# Mutating a minibinder against a Listeria LapB repeat-containing protein

The target is the LapB repeat-containing protein of *Listeria monocytogenes*, or possibly one domain of it.

Target sequence: SKPVITADEKVSYPEGTSKTAAEFLTDIHATKDDGSPIEVDLNAFDFGTAGSYTVTLTAVDTAGKEATPIQVTIIITNDN

Starting binder: VTDREIEQLIDAILELQRQVRKAAAADSAESRKEEKKLQKQMQQLHQDLAEAFREQKRERKAAAQ

Structure prediction before any mutation:
Amino acid sequence: SKPVITADEKVSYPEGTSKTAAEFLTDIHATKDDGSPIEVDLNAFDFGTAGSYTVTLTAVDTAGKEATPIQVTIIITNDN
Amino acid sequence: VTDREIEQLIDAILELQRQVRKAAAADSAESRKEEKKLQKQMQQLHQDLAEAFREQKRERKAAAQ
Repeated sequence: SKPVITADEKVSYPEGTSKTAAEFLTDIHATKDDGSPIEVDLNAFDFGTAGSYTVTLTAVDTAGKEATPIQVTIIITNDN
Repeated sequence: VTDREIEQLIDAILELQRQVRKAAAADSAESRKEEKKLQKQMQQLHQDLAEAFREQKRERKAAAQ
């Protein structure tokens, strides 16, 4: 059966924060039940602009079965 | 723009996200159609929140002189 991704619903960072994909995944407690890596694409994401952004977590197990993708909301807050 | 108004928009986004997660787990033709509708609604709320943050930032900058 398909692997299952578990993660928090949201995370908040102040404007100007810098996070790698690995750091982000740790911050939201992203886990997957088969031990294979979870992927997220933060390339278009702008930590320097206050707002909210939805990113999608994906994963594929070694047998090629895709996890149901899940969405996580990133809140970038005004930091003043 | 107040912190309460910001929080209300965030709460609305998270509620839609919960529904998207539920629809994605159901993995049916009906749930995929619902997922697409919900994602469009979330996109509008993201735009609303971005504008709310911009307005709040302008207000705080003006108050700080």

Every structure and binding outcome here is predicted, not measured.

## Q56->N

In the starting design, our current lead, binder Q56 hydrogen-bonds to target N78. Honestly, the Q56->N mutant looks like a wash in the prediction. The shorter amide loses steady contact, and binder F53 leaves target T77, so neither contact seems essential. The lead stays.

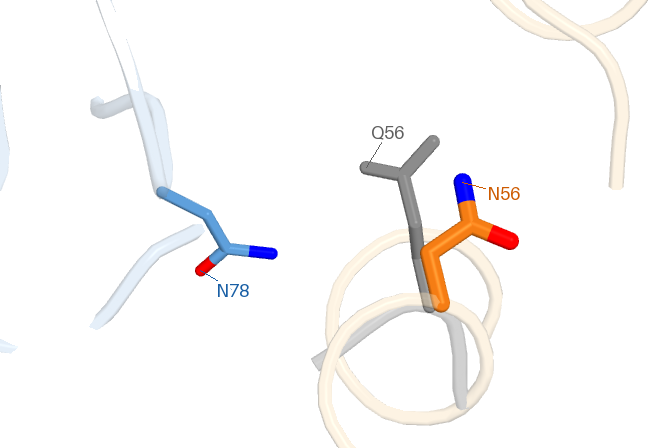
Q56->N near target N78, with the old side chain gray, the new one orange and target residues blue. In every panel, a dashed line is a polar contact in that particular model; a bond that most other predictions lack is treated as absent in the text.

## R18->Q and H46->F

Binder R18 forms a salt bridge with target E9, while binder H46 hydrogen-bonds to target S52 and T54 and rests against Y53. Here is the call for this pair: predicted binding is sharply down.

Q18 still hydrogen-bonds to target E9 but has no charge, and F46 lies against target S52 and T54, unable to bond with their hydroxyls. Either loss could be responsible, and neither mutation is kept.

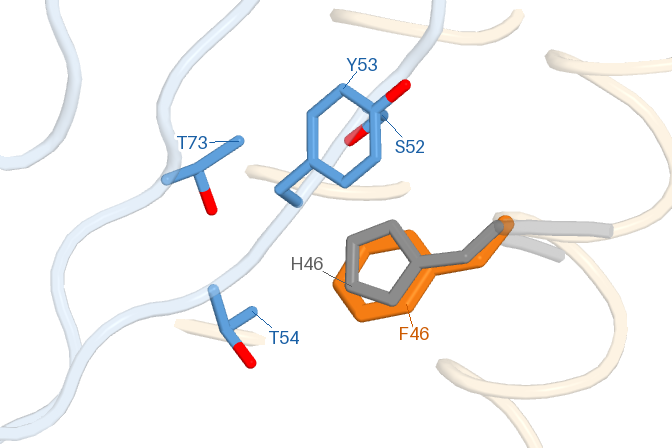
H46->F beside target S52, Y53, T54 and T73.

## H46->T and F53->L

Binder H46 now changes alongside F53, whose ring sits against target A50, G51, I75 and T77. For this mutant, modelled binding worsens.

T46 touches target S52 without hydrogen bonding. L53 contacts target A50 and N78 but gives up G51, I75 and T77. Both replacements may be too small, though their effects cannot be separated. The lead is unchanged.

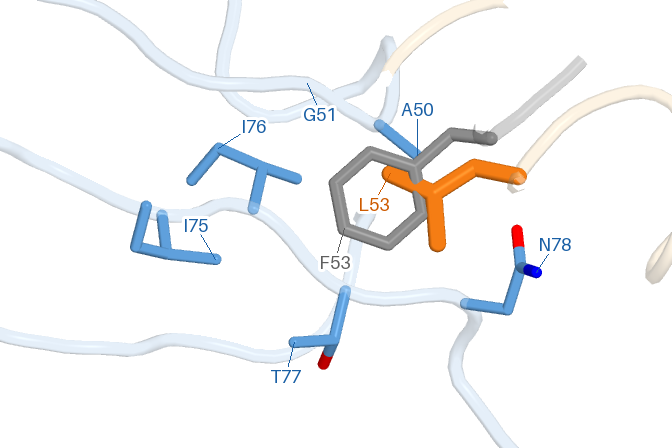
F53->L among target A50, G51, I75, T77 and N78.

## H46->N and L49->V

Binder H46 and L49, a turn apart on helix 2, both touch target S52. Honestly, this mutant looks like an improvement in predicted binding.

N46 preserves the hydrogen bonds to target S52 and T54, and V49 meets target G51 as well as S52. A compact amide and a shorter hydrophobe plausibly fit this strand more snugly, but neither earns the credit alone. Both enter the current lead.

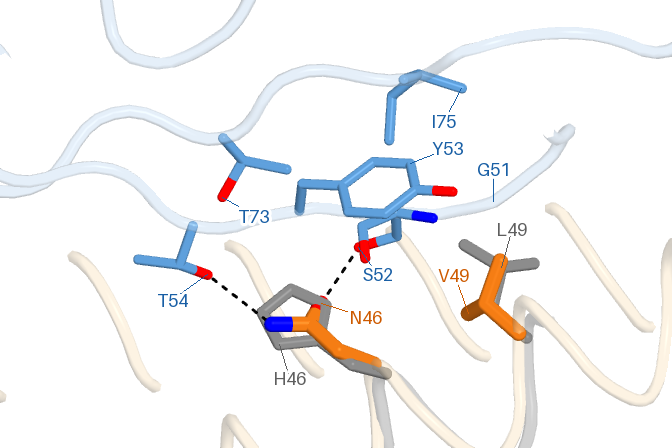
H46->N and L49->V facing target G51, S52, Y53 and T54.

## R60->H

Binder R60, late in helix 2, sits at the fringe of the interface by target N78 and N80. Here is the call for R60->H: computed binding is flat. Histidine only grazes N80, suggesting that this position contributes little. The lead keeps arginine.

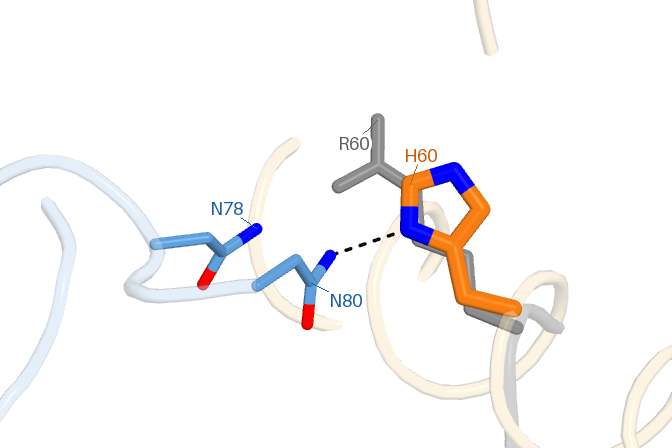
R60->H near target N78 and N80.

## A25->E

Binder A25, on helix 1, just brushes target T68. With glutamate there, predicted binding improves. E25 also only brushes T68, and binder R21 loses its hydrogen bond to the target Q71 backbone, so the contacts do not explain the gain. E25 joins N46 and V49 in the current lead.

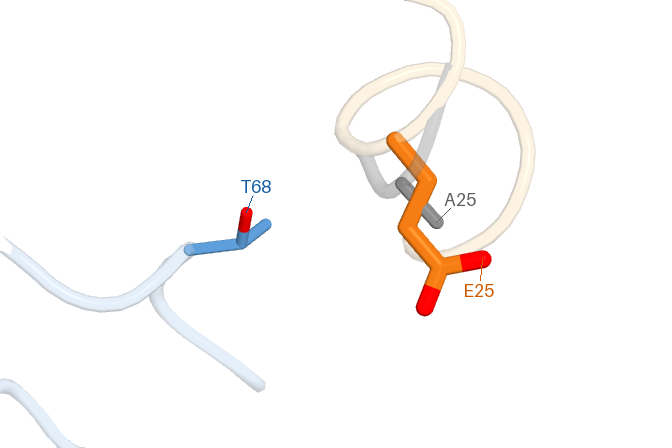
A25->E beside target T68.

## L14->F and R21->Q

Binder L14 lies against target E9 and K10, while binder R21 touches target I70 and hydrogen-bonds to the I5 backbone. Honestly, this mutant looks like a step backward in the model, and it is dropped.

F14 adds contact with target T73, while Q21 keeps target I70 but loses the backbone bond. Either the ring's bulk or that lost bond could be the cost. Notice that an added contact does not guarantee a gain.

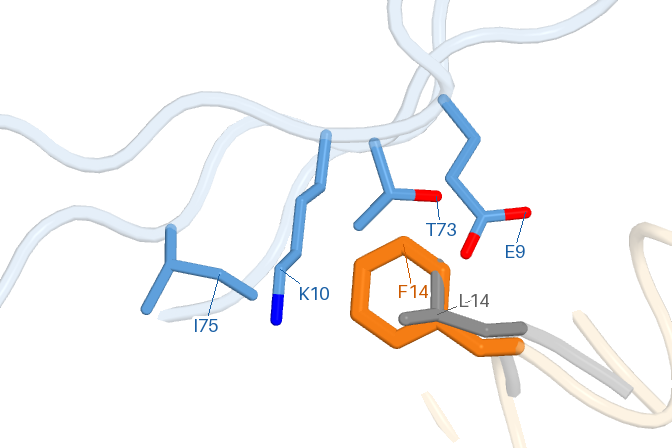
L14->F near target E9, K10, T73 and I75.

## Q39->L

Binder Q39, on helix 2, scarcely reaches target Q71. Here is the call for Q39->L: predicted binding is flat. Leucine settles against Q71, while binder Q56 loses its bond to target N78. These changes may be minor or may cancel, and the lead stands.

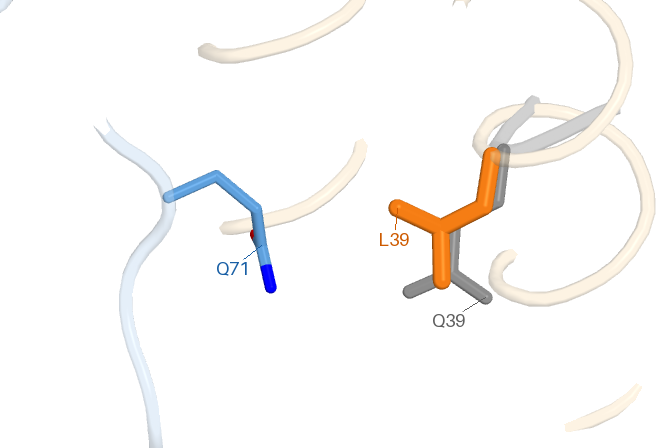
Q39->L beside target Q71.

## Q17->Y

Binder Q17, on helix 1, hydrogen-bonds to the target backbone at E9, Q71 and T73, bonds to the T73 side chain, and lies against Q71 and V72. With tyrosine in its place, modelled binding worsens greatly.

Y17 retains only target Q71, and binder L14, M42 and R60 also lose contacts. Glutamine's amide can donate and accept hydrogen bonds in several directions, which a bulky ring tipped with a hydroxyl probably cannot reproduce. Q17 stays.

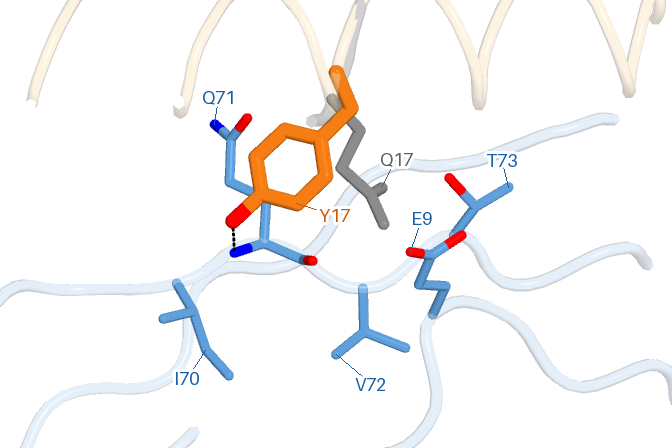
Q17->Y among target E9, Q71, V72 and T73.

## Q17->R

Arginine now replaces the same binder glutamine, which links target E9 to the Q71–T73 strand. Honestly, the Q17->R mutant looks like a large step backward in predicted binding.

R17 gains a salt bridge to target E9 and holds Q71, but loses the E9 backbone bond along with V72 and T73. Charge pairing apparently cannot replace well-placed hydrogen bonds here. The lead is unchanged.

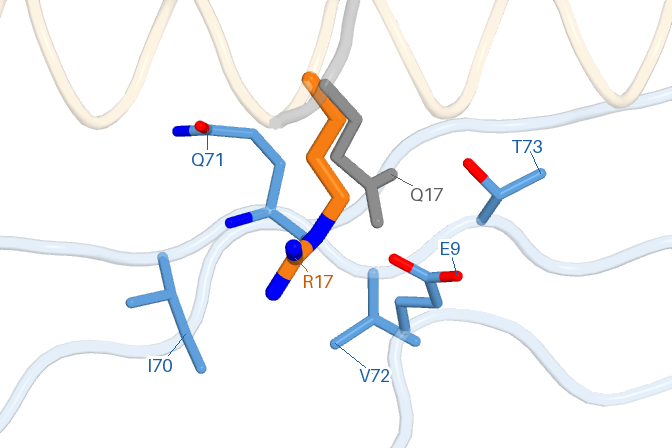
Q17->R among target E9, Q71, V72 and T73.

## E5->D and R21->A

Binder E5 has no lasting contact with the target, whereas R21 reaches target I5 and I70. Here is the call for this pair: computed binding is flat, and the lead stands.

Neither D5 nor A21 steadily touches the target. R21 therefore seems dispensable, which makes F14 the likelier culprit in the earlier L14->F and R21->Q mutant, without proving it.

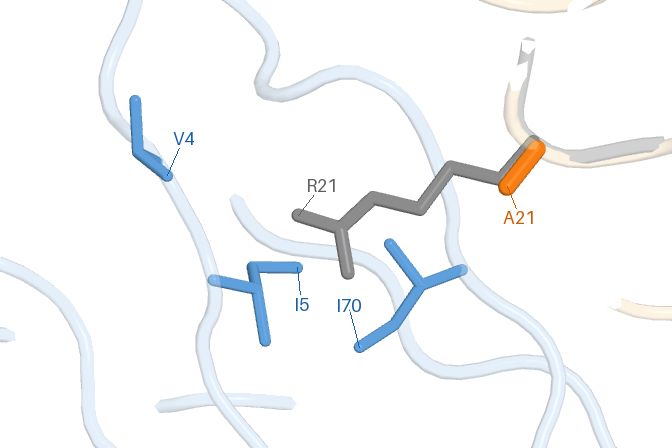
R21->A near target V4, I5 and I70.

## M42->T

Binder M42, on helix 2, leans on target T54. With threonine there, predicted binding holds. T42 only skims T54, and binder Q56 loses its bond to target N78. The methionine contact appears to add little, though the lead retains it.

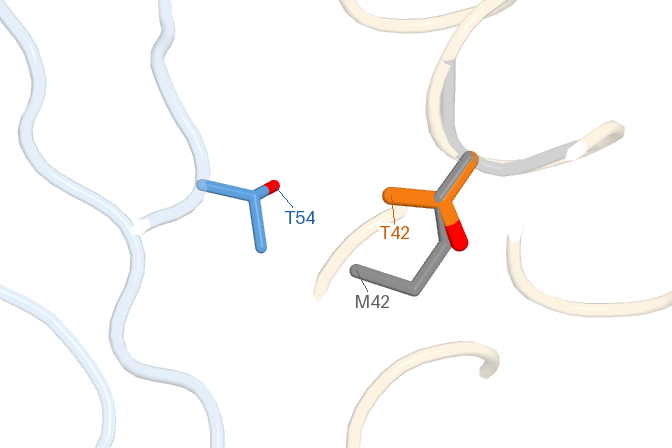
M42->T beside target T54.

## I13->W and Q17->E

Binder I13 lightly touches target S52 and T73, a turn away from Q17 and its bonds to the target backbone. Honestly, this mutant looks like a major step backward in the prediction, and it is discarded.

The binder cannot be placed reliably, so there are no new contacts to interpret. Tryptophan may crowd the interface, or charged glutamate may fail because it cannot donate hydrogen bonds to backbone carbonyls.

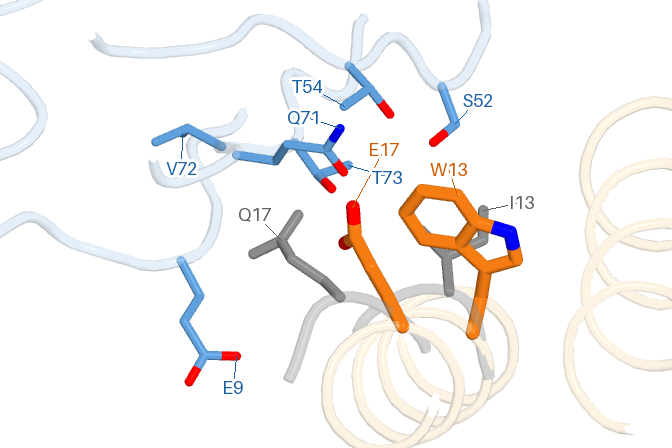
Q17->E and I13->W with target E9, S52, Q71 and T73.

## E25->R and F53->Y

Binder E25 grazes target T68, while binder F53 nestles among target A50, G51, I75, T77 and N78. Here is the call for these mutations: predicted binding is flat, so neither is adopted.

Y53 keeps all those contacts and the backbone hydrogen bond to target N78, suggesting that either ring fits. R25 merely skims target V4, I5 and T68. Tolerance of this charge reversal hints that the earlier gain at position 25 did not depend on negative charge.

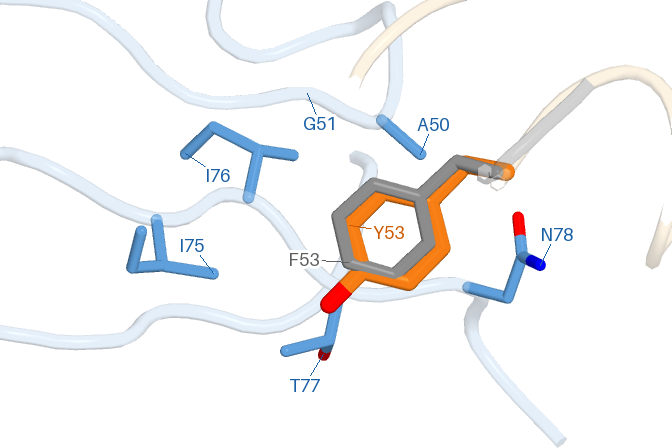
F53->Y among target A50, G51, I75, T77 and N78.

## I10->F

Binder I10, on helix 1, rests against target I75. With phenylalanine there, modelled binding worsens severely.

F10 still touches target I75, but binder F53 loses target I75, T77 and its backbone bond to N78. The larger side chain probably displaces F53 from their shared patch, so a mutation on one helix can cost contacts on the other. I10 stays.

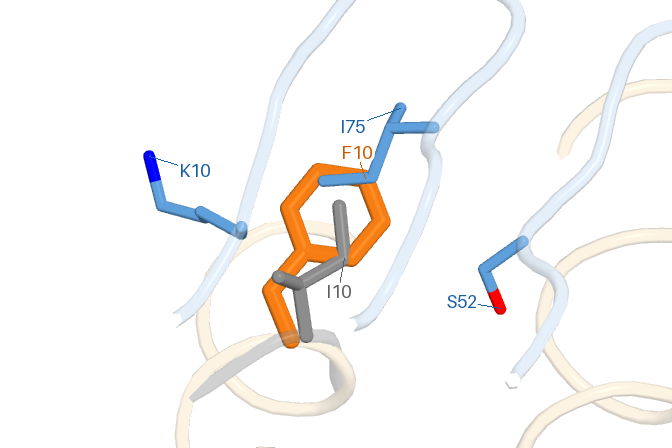
I10->F near target K10, S52 and I75.

## M42->Y and N46->A

Binder M42 touches target T54, and binder N46 hydrogen-bonds to target S52 and T54. Honestly, this mutant looks like a big step backward in computed binding, and it is not kept.

Y42 hydrogen-bonds to target T54 and T73, but A46 hardly reaches target S52. Binder Q17 also loses target V72 and the T73 backbone bond. Missing bonds at position 46, disturbance of Q17 by the tyrosine, or both could explain the drop.

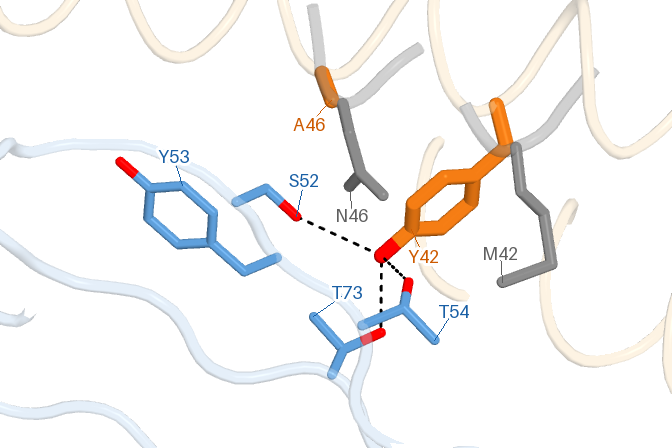
M42->Y and N46->A facing target S52, Y53, T54 and T73.

## The final design

The best design carries A25->E, H46->N and L49->V. It is predicted to bind far better than the start, and its interface is modelled with confidence.

Final binder: VTDREIEQLIDAILELQRQVRKAAEADSAESRKEEKKLQKQMQQLNQDVAEAFREQKRERKAAAQ

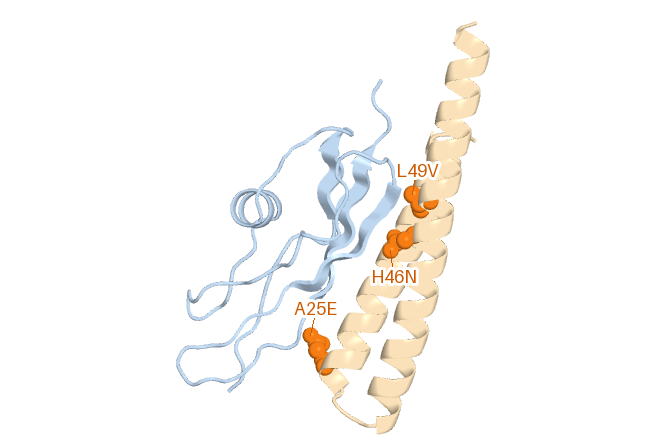
The final complex, with the target pale blue, the binder pale orange and the mutated side chains as orange spheres.

## What this target wants

The predictions favor glutamine at binder position 17, bonding to the target backbone at E9, Q71 and T73. At binder position 46 they favor a side chain that hydrogen-bonds to target S52 and T54, with asparagine doing best when paired with valine at 49. Around target I75, they favor binder I10 beside an aromatic ring at 53. Binder L14 and R18, facing target E9, seem worth keeping, though neither is tested alone. At binder position 25, glutamate beats alanine for unclear reasons.

Binder positions 5, 21, 39, 56 and 60 appear more forgiving, and 42 accepts threonine. The predictions argue against replacing Q17, giving up the hydrogen bonds at 46, or placing a ring at 10, and more tentatively against rings at 13, 14 and 42.